# Nanobody substitutions against an archaeal RNA 2',3'-cyclic phosphodiesterase

Target sequence: MRCFIAIDVSNFFVEALDELSKIQGLKLVSPENLHITLKFLGEVEESKVEKIYESMRQALEKFDSFSISFRGMGVFPSLRYIRVIWVGVERNRERIIEMQKALERELEKLNFKREKKFSPHLTLARVKFLREKQKILKLISKFENVEFGELRVEKVRLKKSRLTPQGPIYTTVREICLQ

Starting nanobody, numbered sequentially rather than by an antibody scheme: QVQLVESGGGPVEAGGSLRLSCAASGRTSSIKAMAWFRQAPGKEREFLSVLVLRSGIASIADSVKGRFTMSRDPAKITVYLQMNGLKPEDTAVYYCAALDSLRFNYRRIESSVDDWGQGTQVTVSS

Predicted structure:
């Protein structure tokens, strides 16, 4: 099963998503699927789930719950080559990074390679084809300094992904509650 | 100048389901989004969901995610709240709301509401 570790995002981004929905060539993330990815695990055998859960428990043991804020819109990899459109994390961004590093240290013991780069972000859309780039650039400017609210980070979840013609279906396999 | 009428509330046993409806009438052309809130006895009004009428894009509050679903009738200005797996703590007055703008006060979304319905009672018995 294809797995990843994430913080689910309950905040609503309906204005930004509605504006993005007017642009051809974008695949929007369904609001129920919004999350911050901490680690992609790829294809995982069901028998490894308990070991991954134990690594999550060990990595997250010393983290208390905390609040983050969402601010601004950006793209990956660059404004020249737009493949992903995202919302940034501002407050306590460094806490997310510390959490991700702790997860990587424990998961490396299970032969999951470390990522070269990690930037906390919330993906709103992926680019299937880029026909209306100027419209995207206008939205980035419009939302550059918009604050989209706060989220209390209380849970870190091991998720599995199943692709369907209507998009991915994510389900929670295991969950760590932060104190 | 907008009137919102909720229906579909009532008594239901725990584990059951209800479908609430809200129909908008009057000067409805200004409405950009519709939302559901609830207020349990002695508690503040709680945001549940919002749906953009043009696109059908909807968001659901974490407290009811997986159990409640918001949808619309594209032929009318009518929205629905499908409530499954109901619990006694879901007992509340449920309010429909209309918003003329998608620029929400994300810290207090109720302050962004332009029109409120009268509410419909949902009572979940154990």

All structures and binding effects here are computational predictions, not experimental measurements.

## CDR3 and the target's acidic helix

If the starting nanobody, our first reference, acquires Asp100→Arg and Leu102→Arg, which way does binding move? Sharply upward, by prediction. Leu102 rests against target Glu15 and Asp18, whereas Arg102 forms salt bridges with both and with Glu19. A positive side chain plausibly suits this acidic patch, despite the target's nearby Lys22 and Lys142. Binder Ala58 and Ser59 also gain hydrogen bonds to target Asn11, while binder Phe47 and Ser59 leave target Phe12.

Position 100 has no lasting contact before or after, but its charge reversal may matter too, so neither substitution earns sole credit. This mutant becomes the reference.

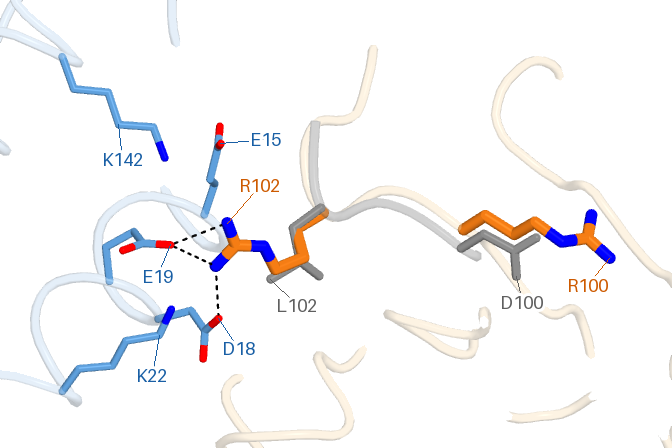
Asp100→Arg and Leu102→Arg, with old side chains gray, new ones orange, and target Glu15, Asp18, Glu19, Lys22 and Lys142 blue. Throughout, dashed lines are the polar contacts of just the one model drawn; the description keeps to bonds found in a majority of the models.

## CDR2 and the surrounding loop positions

Does Ser55→Ile leave binding intact? No, predicted binding is badly impaired. Ser55, in CDR2, hydrogen-bonds to target Asp18, and the mutant cannot be placed reliably on the target. Isoleucine lacks the hydroxyl and adds bulk, either of which could be responsible. Serine stays.

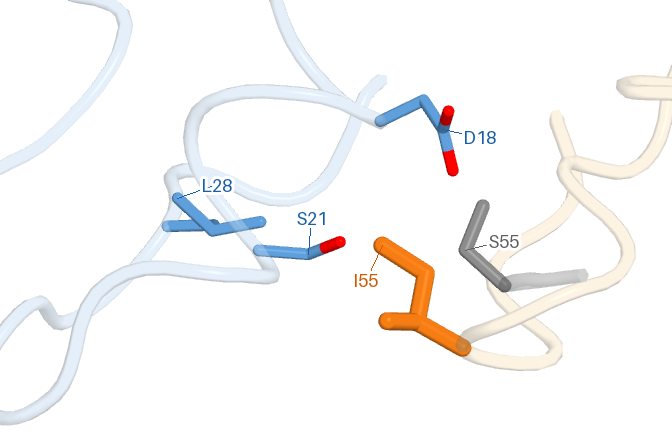
Ser55→Ile, with target Asp18, Ser21 and Leu28.

How does Ala33→Leu in CDR1 alter recognition of the target? Predicted recognition worsens greatly. Neither residue touches the target consistently, yet binder Val52 loses its contact with target Val14, and binder Arg102 its salt bridge to target Glu15. The larger side chain may displace neighbouring loops. Alanine is kept.

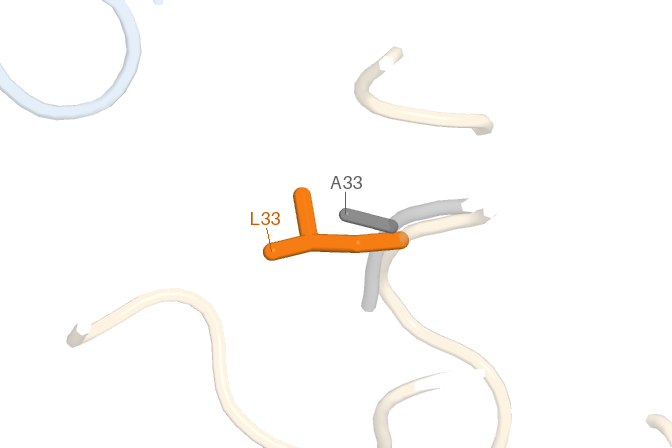
Ala33→Leu, with no target residue close enough to draw.

Suppose the reference takes on Leu99→Ser in CDR3: where does binding go? Far downward, most likely. Position 99 makes no stable target contact either way, but binder Arg102 loses target Glu15 and binder Val52 loses target Val14. Leucine, which is retained, may support the loop from within.

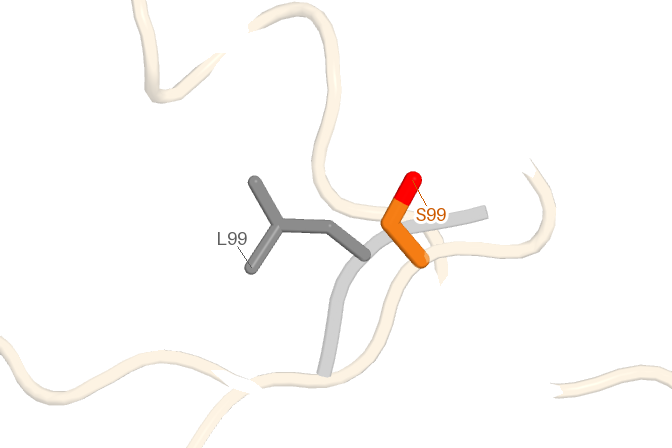
Leu99→Ser, with no target residue close enough to draw.

Is binding preserved with Asn105→Tyr in CDR3? No, it is predicted to fall steeply. Neither side chain engages the target steadily, but binder Arg102 again parts from target Glu15, and binder Val52 from target Asp18. Accommodating the ring may reshape the loop. Asparagine stays.

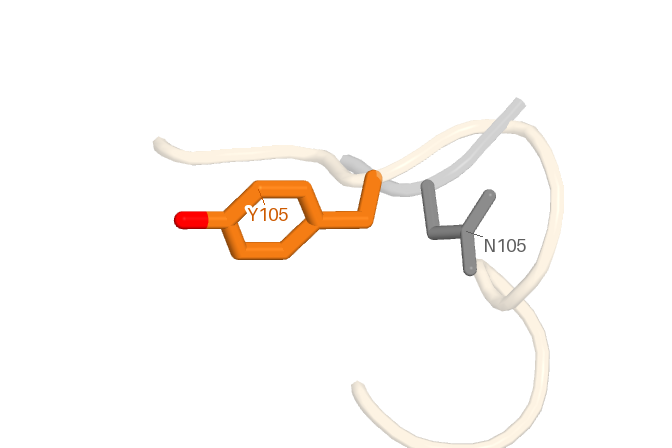
Asn105→Tyr, with no target residue close enough to draw.

What does Arg107→Gly in CDR3 do to recognition? Predicted recognition is essentially unchanged. Arginine's salt bridge to target Glu150 disappears and glycine supplies nothing in its place, suggesting that this bridge contributes little in the present reference. The substitution is not carried forward.

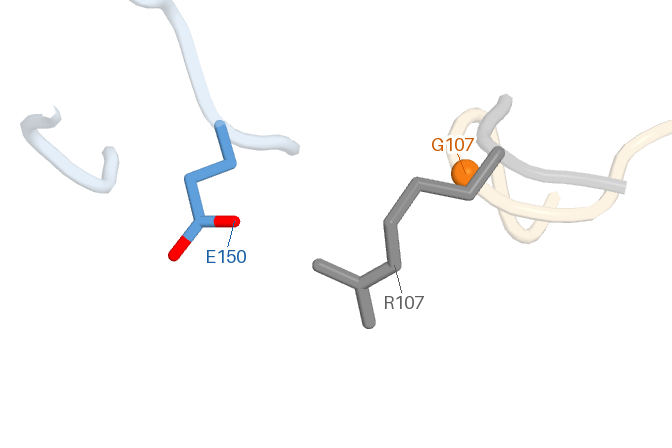
Arg107→Gly, with target Glu150.

If CDR1 acquires Ser29→Asp, which way does binding move? Probably nowhere; the prediction stays flat. Neither residue holds a target contact, so the added charge presumably lies too far away to matter. The reference stands.

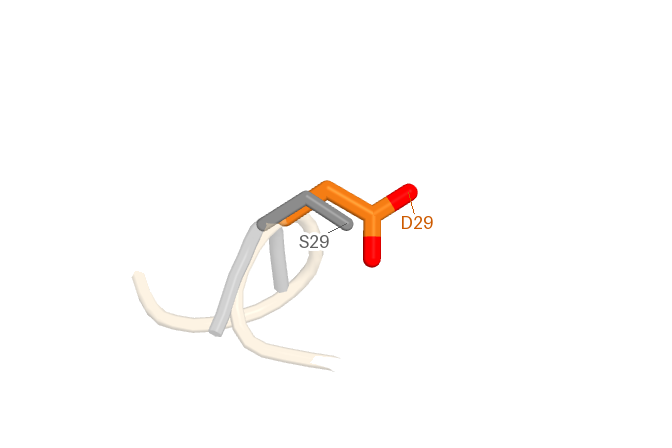
Ser29→Asp, with no target residue close enough to draw.

Does Ile109→Pro in CDR3 leave binding intact? Yes, and predicted binding improves. Neither the reference's isoleucine nor the proline contacts the target steadily. Elsewhere, binder Arg107 gains a salt bridge to target Glu147, while binder Phe104 leaves target Val14. Proline restricts the backbone and may favor a useful loop shape, though the contacts do not establish this. This mutant becomes the reference.

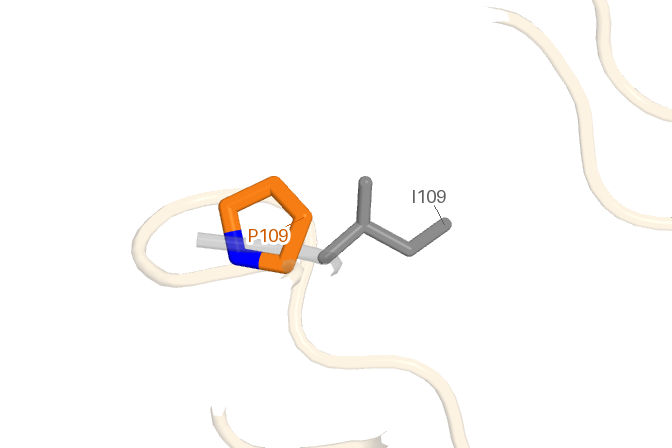
Ile109→Pro, with no target residue close enough to draw.

## The contact faces of CDR2 and CDR3

How does Ser55→Gln affect recognition? It becomes much worse in the prediction, with no dependable binding arrangement. Glutamine can donate hydrogen bonds, yet it does not stand in for serine at target Asp18. Together with the isoleucine result, this suggests that small size matters here. Serine remains.

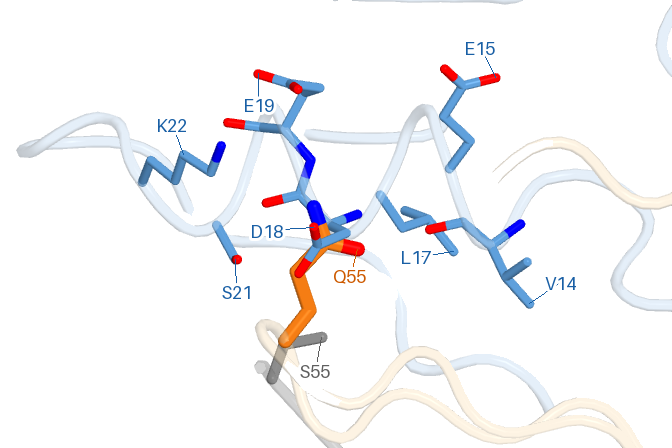
Ser55→Gln, overlaid on the reference pose, with target Val14, Glu15, Leu17, Asp18, Glu19, Ser21 and Lys22.

Where would Arg102→Lys together with Arg103→Trp take binding? Steeply downward, by prediction. In the reference, Arg102 pairs with target Glu15, Asp18 and Glu19, and Arg103 with Glu15. The mutant sits differently and lacks these salt bridges. Lys102 makes backbone hydrogen bonds with target Val14 and Glu15, and Trp103 lies against target Phe148 and Gly149. Binder Arg54 and Ser55 also lose hydrogen bonds. The new hydrophobic contacts apparently cannot repay the polar losses, although the substitutions' separate effects are unknown. Both arginines stay.

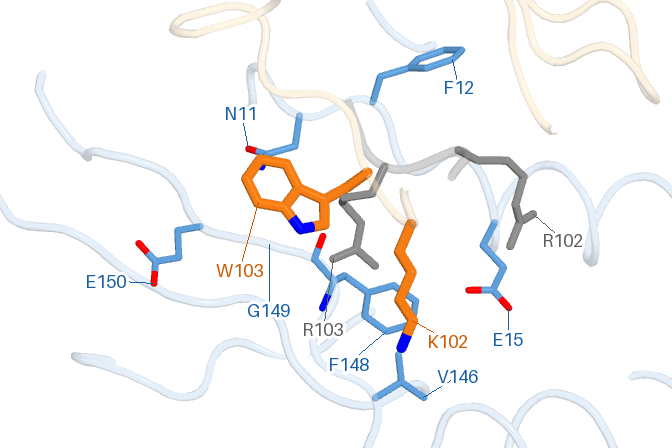
Arg102→Lys and Arg103→Trp, with the reference overlaid on the mutant pose, and target Asn11, Phe12, Glu15, Val146, Phe148, Gly149 and Glu150.

Is binding preserved with Arg107→His? No, predicted binding suffers severely, and no reliable complex emerges. Arg107 now bridges target Glu147 and Glu150, which a shorter, mostly neutral histidine is unlikely to manage. Yet glycine is tolerated before Pro109 arrives, so lost charge is an incomplete explanation. The arginine may matter more in the proline-containing loop, or histidine itself may fit poorly. Arginine is kept.

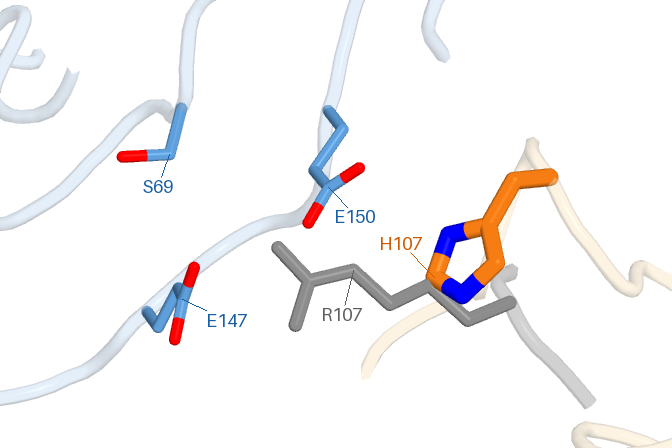
Arg107→His, with target Ser69, Glu147 and Glu150.

How does Ile57→Tyr in CDR2 change recognition? Predicted recognition deteriorates greatly. Ile57 nestles against Val14, Leu17 and Asp18 on the target helix, whereas the mutant finds no convincing placement. A long aromatic side chain with a polar tip may not fit this largely hydrophobic spot. Isoleucine stays.

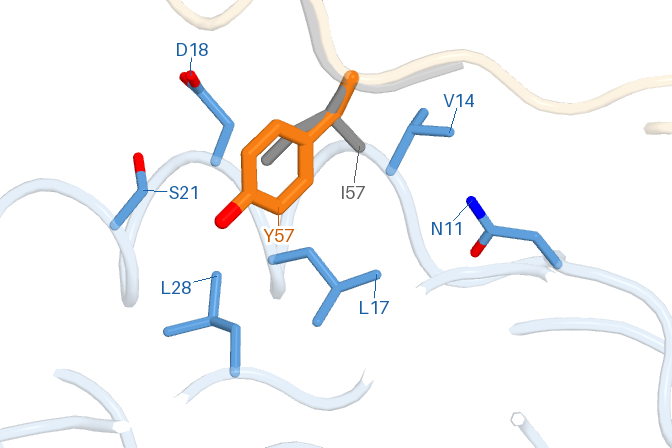
Ile57→Tyr, overlaid on the reference pose, with target Asn11, Val14, Leu17, Asp18, Ser21 and Leu28.

## The target's Asn11–Phe12 loop and adjoining surfaces

If the reference acquires Ser59→Lys in CDR2 and Tyr106→Trp in CDR3, which way does binding move? Far downward, most likely. Ser59 and Tyr106 both hydrogen-bond to the backbone of target Asn11, and the tyrosine also leans on target Phe12. The mutant's position is uncertain. Both replacements remove a hydroxyl and add bulk, so either could disturb this fit. Neither is kept.

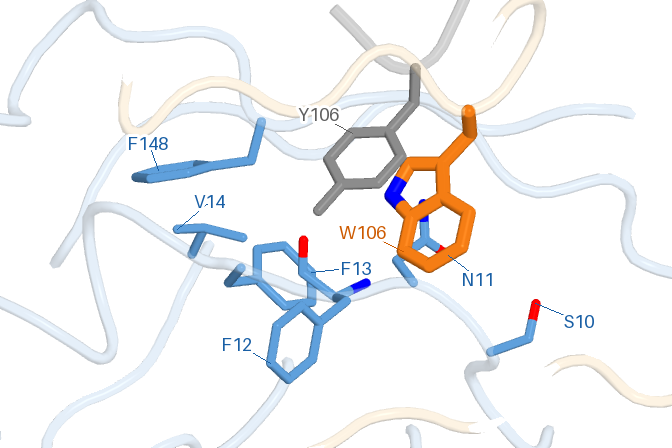
Tyr106→Trp, with target Ser10, Asn11, Phe12, Phe13, Val14 and Phe148.

Do Ser55→Arg and Tyr106→Asn together leave binding intact? No, they greatly weaken predicted binding. The nanobody shifts, and Arg55 touches target Ser21 in place of serine's bond to target Asp18. Asn106 touches target Asn11 but lacks tyrosine's hydrogen bond and its contact with target Phe12. Binder Lys32 gains a salt bridge to target Asp18, but this and other new contacts seem insufficient. Either substitution could be responsible, and the reference stands.

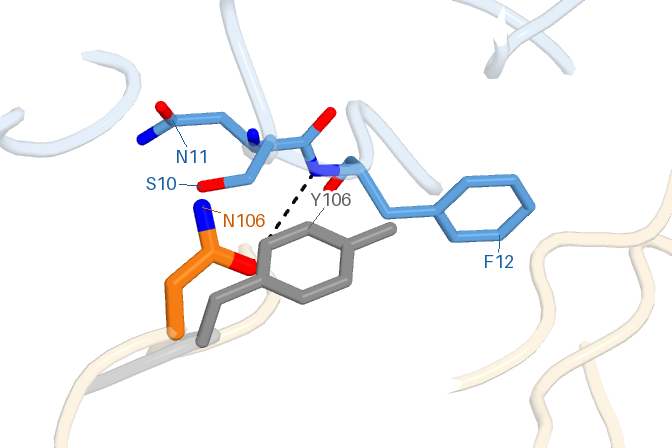
Tyr106→Asn, with the reference overlaid on the mutant pose, and target Ser10, Asn11 and Phe12.

What happens to recognition with Ser55→Tyr and Arg103→Phe? It is predicted to worsen sharply, leaving no trustworthy pose. Phenylalanine might mimic Arg103's contact with target Val146, but cannot form its salt bridge to target Glu15. Tyrosine puts a large ring where serine bonds to target Asp18. Given the sensitivity of position 55, the cost at position 103 is unclear. Both substitutions are dropped.

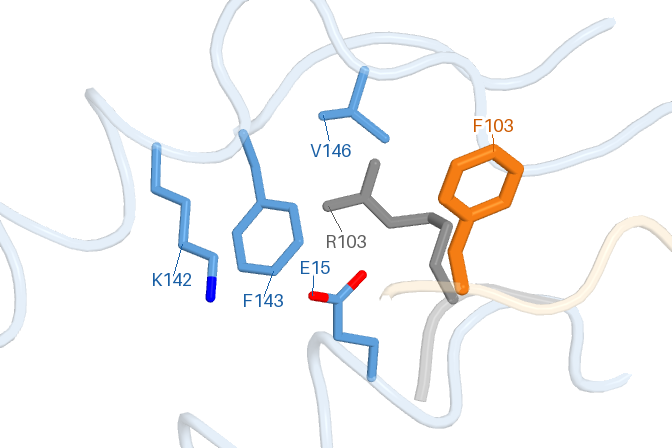
Arg103→Phe, overlaid on the reference pose, with target Glu15, Lys142, Phe143 and Val146.

Where would Arg54→Tyr in CDR2, combined with Arg107→His, move binding? Strongly downward, by prediction. Arg54 forms a salt bridge with target Asp18 and hydrogen-bonds to that residue's backbone and to target Ser21. Tyr54 avoids the like charge of target Lys22 but merely rests against that residue. His107 touches target Glu150 without either of arginine's salt bridges. The polar losses plausibly explain the decline, but His107 is already damaging alone, so tyrosine's share is unknown. Neither is kept.

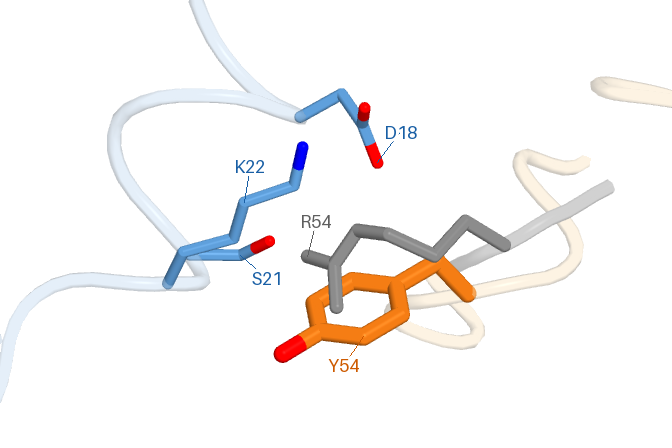
Arg54→Tyr, with target Asp18, Ser21 and Lys22.

## The whole interface

The best design carries Asp100→Arg, Leu102→Arg and Ile109→Pro. Its interface is modelled with confidence, and it is predicted to bind far better than the starting nanobody.

Final sequence: QVQLVESGGGPVEAGGSLRLSCAASGRTSSIKAMAWFRQAPGKEREFLSVLVLRSGIASIADSVKGRFTMSRDPAKITVYLQMNGLKPEDTAVYYCAALRSRRFNYRRPESSVDDWGQGTQVTVSS

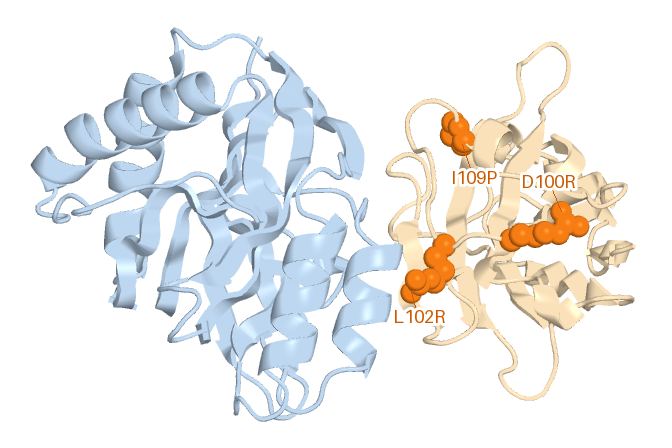
The final complex, with the target pale blue, the binder pale orange, and side chains that differ from the start as orange spheres.

The predictions favor positive side chains facing the target's acidic patches. Binder Arg102 and Arg103 together cover target Glu15, Asp18 and Glu19, while binder Arg54 holds target Asp18 and Ser21. Binder Arg107 reaches target Glu147 and Glu150, although glycine is tolerated there in an earlier reference.

Around these charges, the predictions favor a small hydrogen-bond donor at binder position 55 and a branched hydrophobic residue at 57. Binder Ser59 and Tyr106, changed only in pairs of substitutions, supply hydrogen bonds and an aromatic ring for the target's Asn11–Phe12 loop. Away from direct contact, the favored binder residues are Ala33, Leu99, Asn105 and Pro109.

The changes to avoid are extra bulk at binder positions 33, 55, 57 or 105, serine at 99, histidine at 107, and combinations that trade salt bridges for aromatic packing.